# Reading a nanobody interface on a Rhizopus protein, edit by edit

How does a protein bind a surface that water already suits so well? Our site, on an integrase zinc-binding domain-containing protein from Rhizopus, is mostly helical and mixes many acidic side chains with a few greasy ones and a lysine. Covering a charged group means stripping away its water, and a binder has to repay that cost.

The target sequence is: MMMPADLMTPAPEDRQKLLMDTHLEGHRGAQAIVTALHSDGIHWTKLKEDALEIIRSCPDCQKFNIAKHGYNCCRTVTDCS

The starting binder, a nanobody of 124 residues, is: QVQLVESGGGLVQAGGSLRLSCAASRRISSYFYMAWFRQAPGKEREFVAKIRSSDGTTTYGDSVKGRFTISRDNAEYLVYLQMDSLKPEDTAVYYCAARLGARDYTSDRRFHYWGQGTQVTVSS

A model of the two together, with the target as the first chain:
């Protein structure tokens, strides 16, 4: 496991803010979001699943997945690796 | 959902003192860092001070070091900025900010939550 030694688990109400802010910096896919948050000392159970859900609910990513343009969002909602 | 509200701004004479308060809607220990920034008209937002929640370690911008002190109350809902030996160049809108991550940044774009600001005016 390649996580920093001192990880913090944020309160549940901060998690959507963290995920969305990280995603909107270039509409990154789920693994890139996880990597960025780990580098910032942040982790929680189901972090990657929550990142996938944020991407699934992002209106721009929904439009992009239908249009199939070259955004940095996931190519599909379920395959963001 | 997270609210940061600054108070304590006003007009003060050069050489005077002023204490700003930032009221947080949650315990400040919910964040790795609490910070103060300021923005004078026509200038970029400038880092002033920050405090690490875990151990109280403080960091200051070079222009305020030795004159300003960041602190927090024991209940962990208030962050203070004590400003001493004020100069006209300290005139600015002062903002309270919170960072959720552990990286030690002083850049404003690395902070997640922001207050609306309080005006400090230092007259000569």
């Amino acid at each position: 496991m390649m996580m920093p030694a001192d990880l913090m688990t944020p309160a549940p109400e901060d998690r959507q803010k963290l995920l969305m802010d990280t995603h909107l910096e270039g509409h990154r896919g789920a693994q890139a979001i996880v990597t960025a948050l780990h580098s910032d000392g942040i982790h929680w159970t189901k972090l990657k699943e929550d990142a996938l859900e944020i991407i699934r609910s992002c209106p721009d990513c929904q439009k992009f997945n239908i249009a199939k343009h070259g955004y940095n969002c996931c190519r599909t909602v379920t395959d963001c690796s | 959902q997270v609210q940061l509200v600054e108070s304590g701004g006003g007009l003060v004479q050069a050489g005077g003192s002023l204490r700003l308060s930032c009221a947080a809607s949650r315990r400040i220990s919910s964040y790795f860092y609490m910070a103060w920034f300021r923005q004078a008209p026509g200038k970029e937002r400038e880092f002033v001070a920050k405090i690490r929640s875990s151990d109280g370690t403080t960091t200051y911008g070079d222009s305020v070091k030795g004159r300003f002190t960041i602190s927090r109350d024991n209940a962990e809902y208030l962050v203070y900025l004590q400003m001493d030996s004020l100069k006209p160049e300290d005139t600015a809108v002062y903002y309270c900010a919170a960072r959720l991550g552990a990286r030690d940044y002083t850049s404003d774009r690395r902070f997640h939550y922001w207050g609306q600001g309080t005006q400090v005016t230092v007259s000569s």

Residues are numbered sequentially along each chain, not by an antibody scheme. Every structure and outcome here is computed, plausible but never measured. Each round edits the parent sequence, meaning the best design so far, and is judged against it.

## Round 1: R26H

Does R26H, in CDR1, weaken or strengthen the binder's grip on the target?

Result: It is predicted to weaken it.

The binder's Arg26 forms salt bridges with the target's Glu13 and Asp14. Histidine is shorter and mostly neutral, so it probably cannot replace them, and the variant has no reliable pose. Arg26 stays.

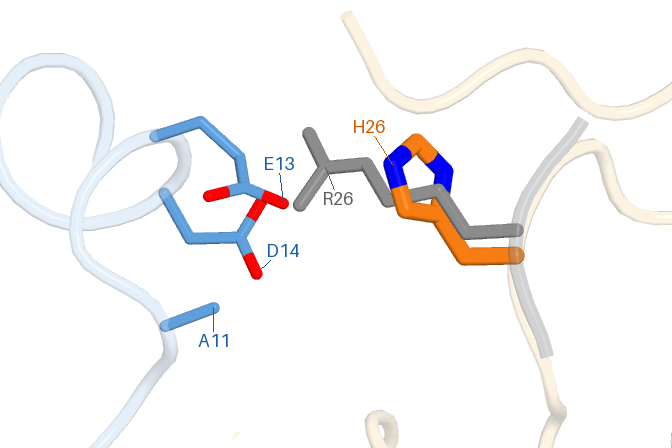
R26H beside the target's Glu13 and Asp14, with the old side chain gray, the new one orange and target residues blue. Throughout, dashed lines are the polar contacts of just the one model drawn; the description keeps to bonds found in a majority of the models.

## Round 2: R103H

What is the expected binding outcome of R103H, in CDR3?

Result: Probably unchanged binding.

The binder's Arg103 rests against the target's Asp40 and hydrogen-bonds to it through the backbone, which any ordinary side chain leaves available. Histidine keeps both contacts and also touches the target's Ser39. With no clear gain, Arg103 remains.

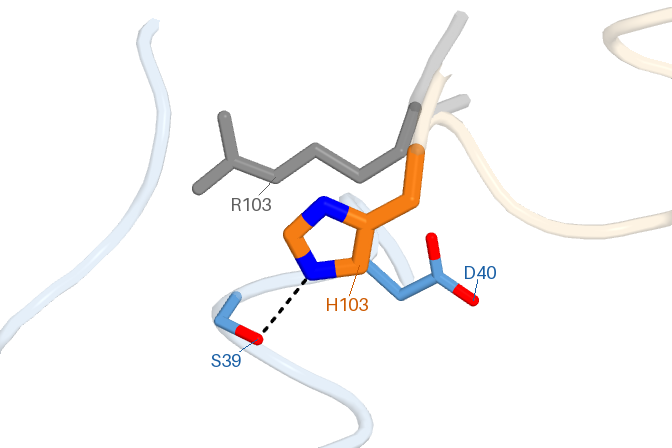
R103H with the target's Ser39 and Asp40.

## Round 3: H112L

How does H112L, in CDR3, affect the thermodynamic favourability of binding?

Result: It goes down in the prediction.

The binder's His112 lies against the target's Leu18, and its backbone hydrogen-bonds to the target's Lys17. Leucine might seem a natural partner for Leu18, yet the model cannot place the variant with confidence. Perhaps these charged surroundings need a polar group. The edit is dropped.

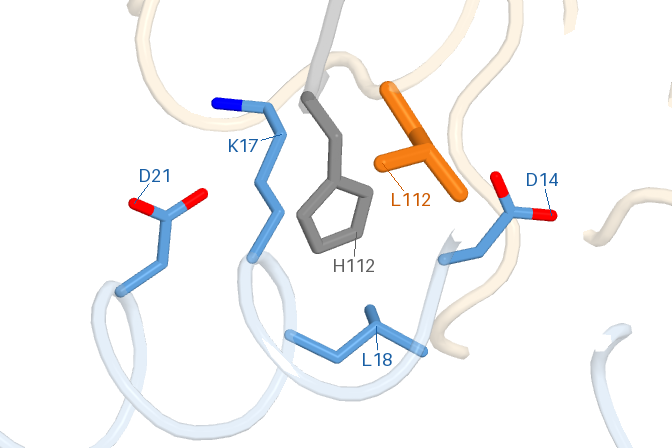
H112L among the target's Lys17, Leu18 and Asp21.

## Round 4: F32K

Would you say that F32K, in CDR1, loosens or tightens the grip?

Result: It tightens it, according to the model.

The binder's Phe32 leans on the target's Met8, and lysine does the same, so the contacts do not explain the gain. An extra positive charge near an acidic surface may help. Lys32 enters the parent sequence.

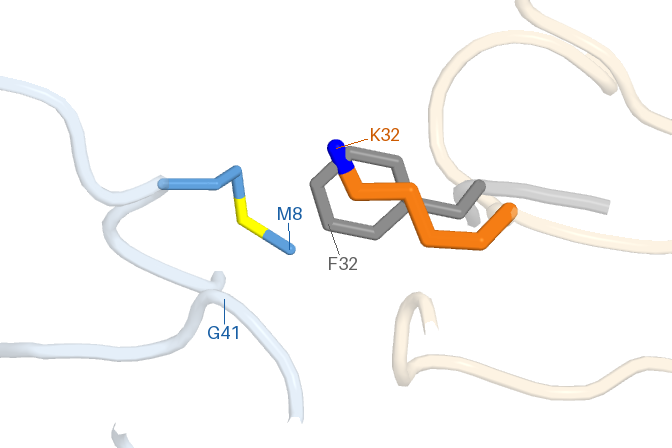
F32K near the target's Met8 and Gly41.

## Round 5: L100F, R103I and H112F

What should we expect from L100F, R103I and H112F together in CDR3?

Result: Probably much diminished binding.

In the parent sequence, Leu100 nestles against the target's Asp14 and Leu18, Arg103 meets its Ser39 and Asp40, and His112 now touches its Lys17, Leu18 and Asp21. The variant finds no dependable pose. Added bulk or lost polarity could be responsible, but we cannot single out one edit. None is kept.

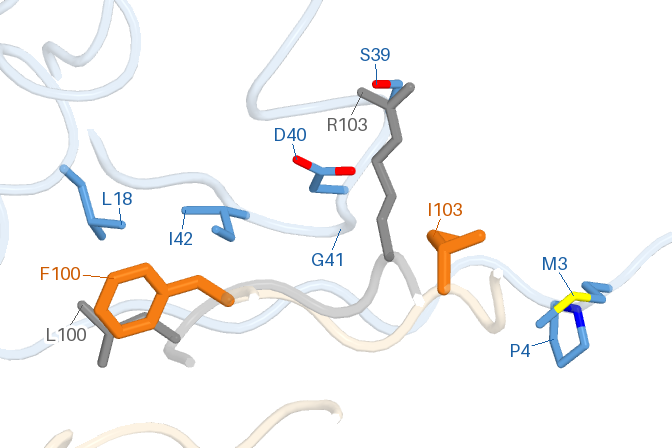
L100F and R103I with the target's Leu18, Ser39, Asp40 and Ile42.

## Round 6: R103H

With Lys32 in place, what does R103H do to the favourability of binding?

Result: The computed favourability falls.

Histidine still touches the target's Ser39 and Asp40, but a hydrogen bond to the Ser39 backbone replaces the one from the binder's backbone to Asp40. That trade may account for the loss, and Arg103 stays. Notice that the same edit was neutral in round 2: its background matters.

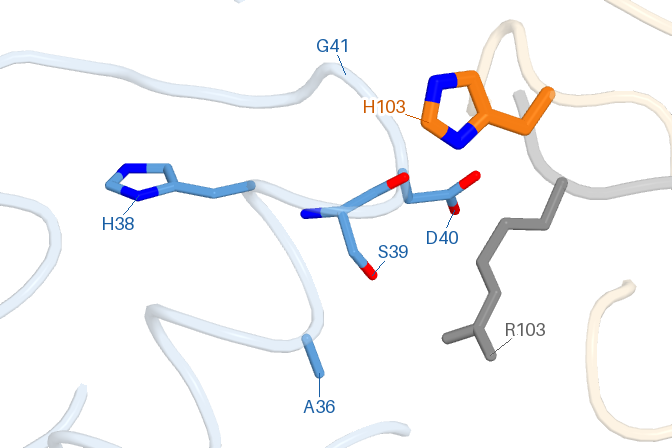
R103H near the target's Ala36, Ser39 and Asp40.

## Round 7: L100V

Is the grip weaker or stronger after L100V?

Result: Weaker, by prediction.

Valine is hydrophobic like the binder's Leu100, but one carbon shorter and branched closer to the backbone. It may fall short of the target's Asp14 and Leu18, though the pose is too uncertain to show this. Leu100 is retained.

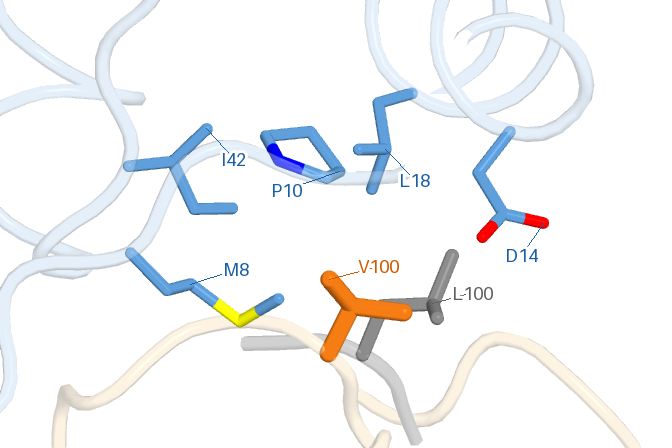
L100V with the target's Met8, Asp14, Leu18 and Ile42.

## Round 8: R26Y

What binding outcome do you expect of R26Y?

Result: Probably a large loss of binding.

Tyrosine can donate a hydrogen bond, but it has no positive charge to pair with the target's Glu13 and Asp14 as the binder's Arg26 does. No trustworthy pose emerges, and the edit is discarded.

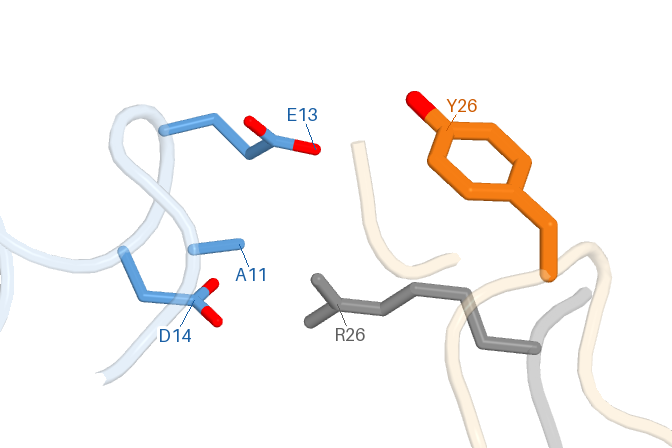
R26Y laid onto the earlier design's pose, beside the target's Glu13 and Asp14.

## Round 9: R26K

How is the favourability of binding affected by R26K?

Result: It is predicted to drop sharply.

Lysine keeps the charge, yet this variant also lacks a convincing pose. Taken with histidine and tyrosine, this suggests that bridging the target's Glu13 and Asp14 depends on arginine's longer reach and broad guanidinium group. Arg26 stays.

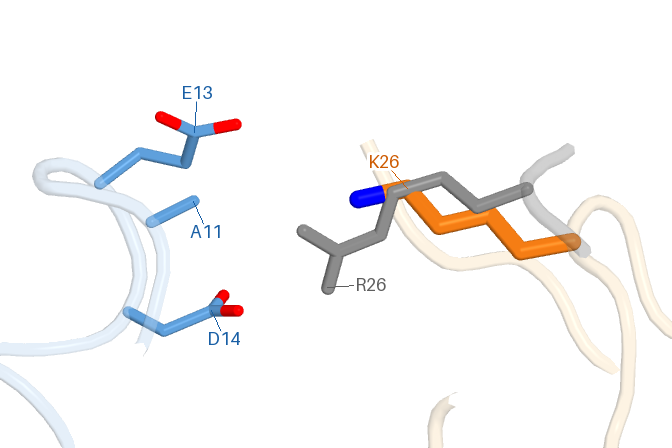
R26K beside the target's Glu13 and Asp14.

## Round 10: R110K, H112Y and Y113R

Do R110K, H112Y and Y113R, all in CDR3, weaken or strengthen the grip?

Result: They are predicted to weaken it greatly.

In the parent sequence, Arg110 forms a salt bridge with the target's Glu25, His112 sits by its Lys17, Leu18 and Asp21, and Tyr113 hydrogen-bonds to its Asp14 while resting on Lys17. The variant's placement is unreliable. An arginine at 113 might repel Lys17, or a tyrosine at 112 might crowd the helix, but the effects cannot be separated. All are dropped.

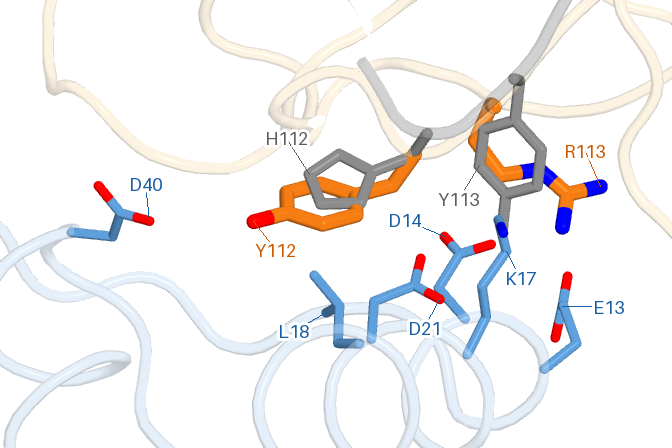
H112Y and Y113R with the target's Asp14, Lys17, Leu18 and Asp21.

## Round 11: L100N

What is the expected outcome of L100N?

Result: Probably far poorer binding.

Asparagine is close to leucine in size, but it offers the target's Leu18 a polar amide in place of hydrocarbon. The model settles on no clear pose. Together with valine, this suggests that the binder's position 100 needs both length and hydrophobicity, and Leu100 remains.

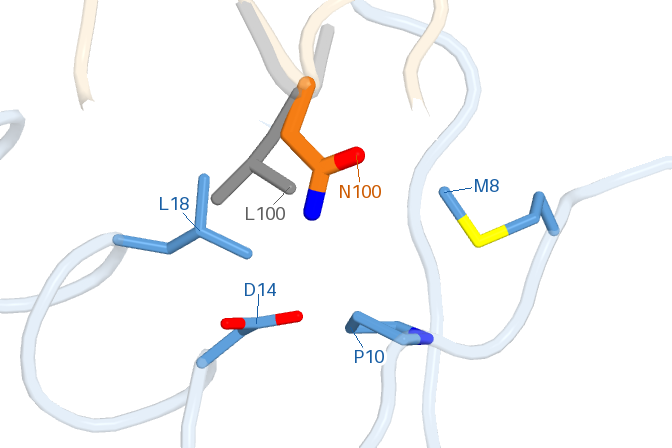
L100N laid onto the earlier design's pose, near the target's Asp14 and Leu18.

## Round 12: H112N

What happens to the favourability of binding with H112N?

Result: It goes up in the model.

Like histidine, asparagine touches the target's Lys17 and keeps the backbone hydrogen bond to it. It gives up contact with the target's Leu18, but forms a hydrogen bond with Asp21, which histidine only touched. That bond probably explains the gain, and leucine could not have made it. Asn112 joins the parent sequence.

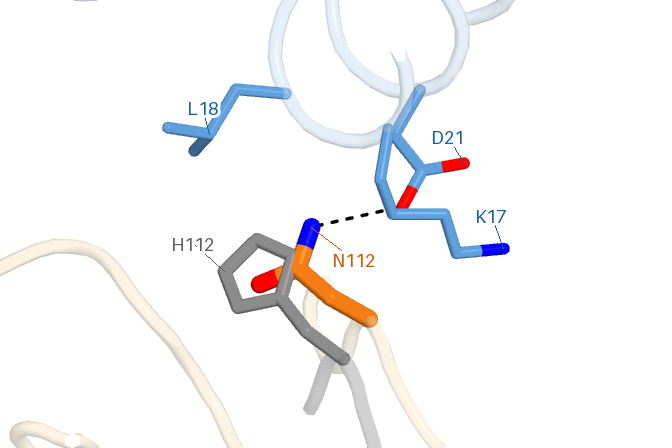
H112N with the target's Lys17, Leu18 and Asp21.

## Round 13: R99N, R103Y and Y113N

Will R99N, R103Y and Y113N, in CDR3, loosen or tighten the grip?

Result: They loosen it severely, the model predicts.

In the parent sequence, Arg99 and now Arg103 form salt bridges with the target's Asp40, and Arg103 also hydrogen-bonds to the backbone of its Ala36. These edits remove both charges, along with the Tyr113 ring that reaches the target's Asp14 and Lys17. No credible pose remains, and the blame cannot be divided. The parent sequence stands.

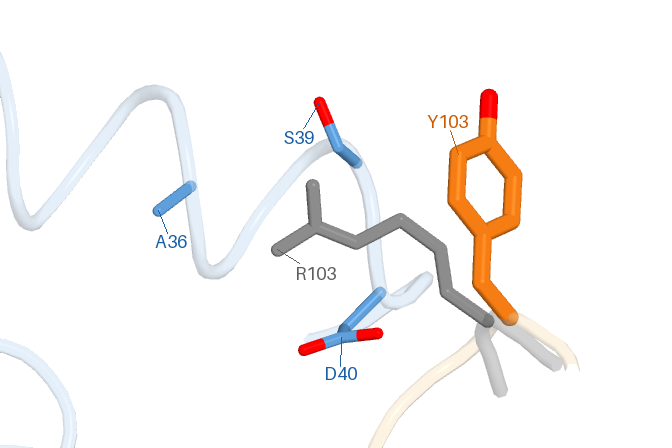
R103Y laid onto the earlier design's pose, with the target's Ala36, Ser39 and Asp40.

## Round 14: R99L

What outcome should we expect from R99L alone?

Result: Probably greatly diminished binding.

The salt bridge from the binder's Arg99 to the target's Asp40 disappears, and leucine makes no lasting contact. The binder's Ala102 and Arg103 also lose backbone hydrogen bonds to Asp40, and its Asn112 no longer nestles against the target's Lys17. New hydrogen bonds, from the binder's Arg103 and Tyr105 to the Ser39 backbone and from Tyr105 to Asp40, do not compensate. Arg99 seems to hold the loop in position, and it stays.

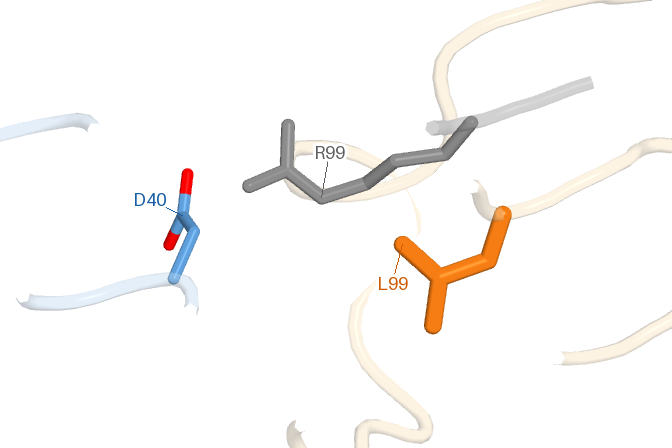
R99L near the target's Asp40.

## Round 15: R110K

How does R110K by itself affect the favourability of binding?

Result: It is essentially unaffected in the prediction.

Lysine touches the target's Glu25 and forms a salt bridge with it, just as arginine does. Unlike position 26, this position seems content with either positive group. The parent sequence keeps Arg110.

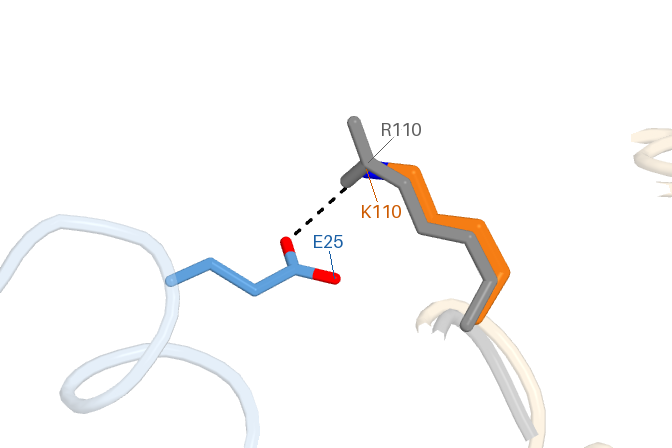
R110K beside the target's Glu25.

## Round 16: A102R, R103V and Y113D

Is the grip weakened or strengthened by A102R, R103V and Y113D, in CDR3?

Result: It is predicted to be far weaker.

The binder's Ala102 holds the target's Asp40 through backbone hydrogen bonds. Next door, valine cannot reproduce the salt bridge of Arg103, while aspartate at 113 would put a negative charge near the target's Asp14. Either could hurt, but the pose is unresolved and no edit is isolated. None is carried forward.

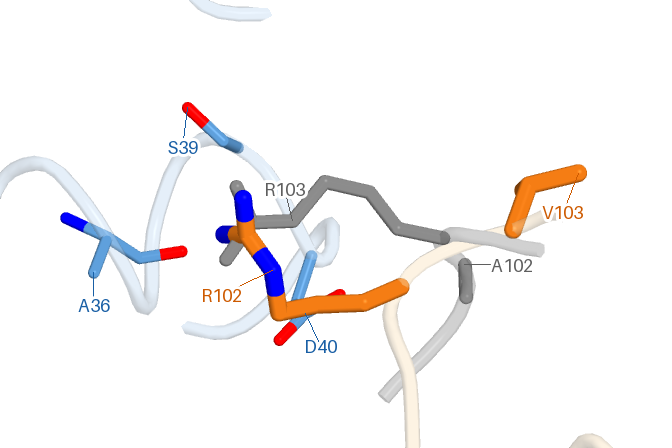
A102R and R103V laid onto the earlier design's pose, with the target's Ala36, Ser39 and Asp40.

## Round 17: A102R, R109K and R110K

What is the expected binding outcome of A102R, R109K and R110K, in CDR3?

Result: Probably improved binding.

The binder's Arg102 keeps the backbone-to-backbone hydrogen bond with the target's Asp40, loses alanine's other bond to that residue, and now lies against Asp40 and Gly41. Lys109, like the arginine before it, only grazes the target's Glu25, and Lys110 preserves the salt bridge there. The added contact and charge at 102 are a plausible cause, but no variant tests that edit alone. All three enter the parent sequence.

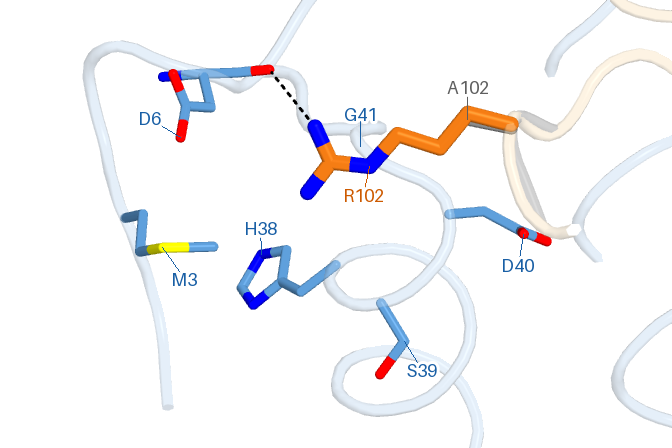
A102R near the target's Asp6, Ser39, Asp40 and Gly41.

## Round 18: N112R

How is the favourability of binding affected by N112R?

Result: The predicted favourability falls steeply.

Arginine keeps the backbone bond to the target's Lys17 and replaces asparagine's hydrogen bond to Asp21 with salt bridges to Asp21 and Glu25. The binder's Arg102 also gains a backbone bond to the target's Asp40. However, the binder's Arg103 loses its Ala36 hydrogen bond and Asp40 salt bridge, and its Lys110 fits less closely against Glu25. The long side chain may shift the loop, so that new salt bridges cost more than they bring. Asn112 stays.

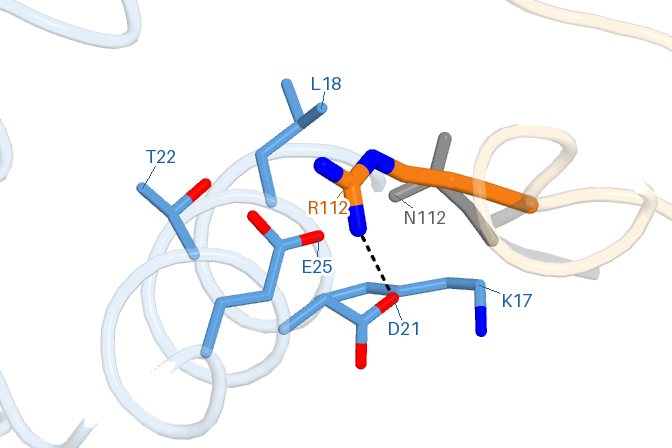
N112R with the target's Lys17, Asp21 and Glu25.

## What does this target want from a binder?

The best design comes from round 17 and carries F32K, A102R, R109K, R110K and H112N. It is predicted to bind far better than the start, with moderate confidence in the modelled interface.

Its sequence is: QVQLVESGGGLVQAGGSLRLSCAASRRISSYKYMAWFRQAPGKEREFVAKIRSSDGTTTYGDSVKGRFTISRDNAEYLVYLQMDSLKPEDTAVYYCAARLGRRDYTSDKKFNYWGQGTQVTVSS

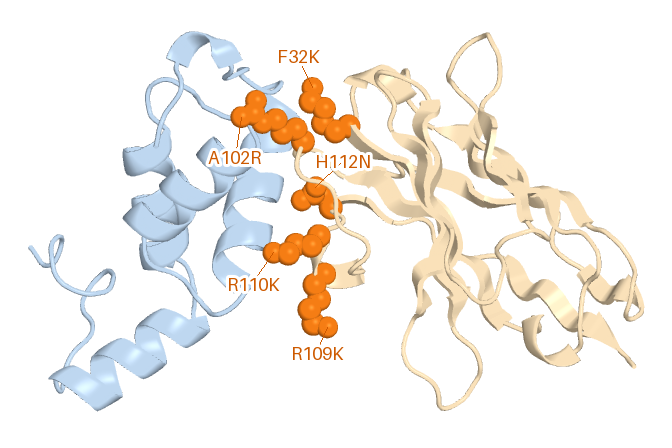
The final complex, with the target pale blue, the binder pale orange and the side chains that differ from the start as orange spheres.

The predictions favor positive charges placed precisely against the target's acids. The binder's position 26 wants arginine for Glu13 and Asp14. Arg99 and Arg103 engage the target's Asp40, supported by the backbone at 102, where arginine is accommodated. Position 110 takes either lysine or arginine for Glu25. Lysine is also preferred to phenylalanine at 32, although it is not among the final contacts.

Along the target's helix, the predictions favor leucine at the binder's position 100, against Asp14 and Leu18, and a small polar asparagine at 112, bonded to Asp21. Tyr113 spans the target's Asp14 and Lys17 and seems worth keeping, though it was only ever changed alongside other residues.

They argue against replacing Arg26, even with lysine, against removing the charge at 99, against a shorter or polar side chain at 100, and against leucine or arginine at 112. Even on this acidic surface, an added positive charge is not expected to help if it disturbs the contacts already in place.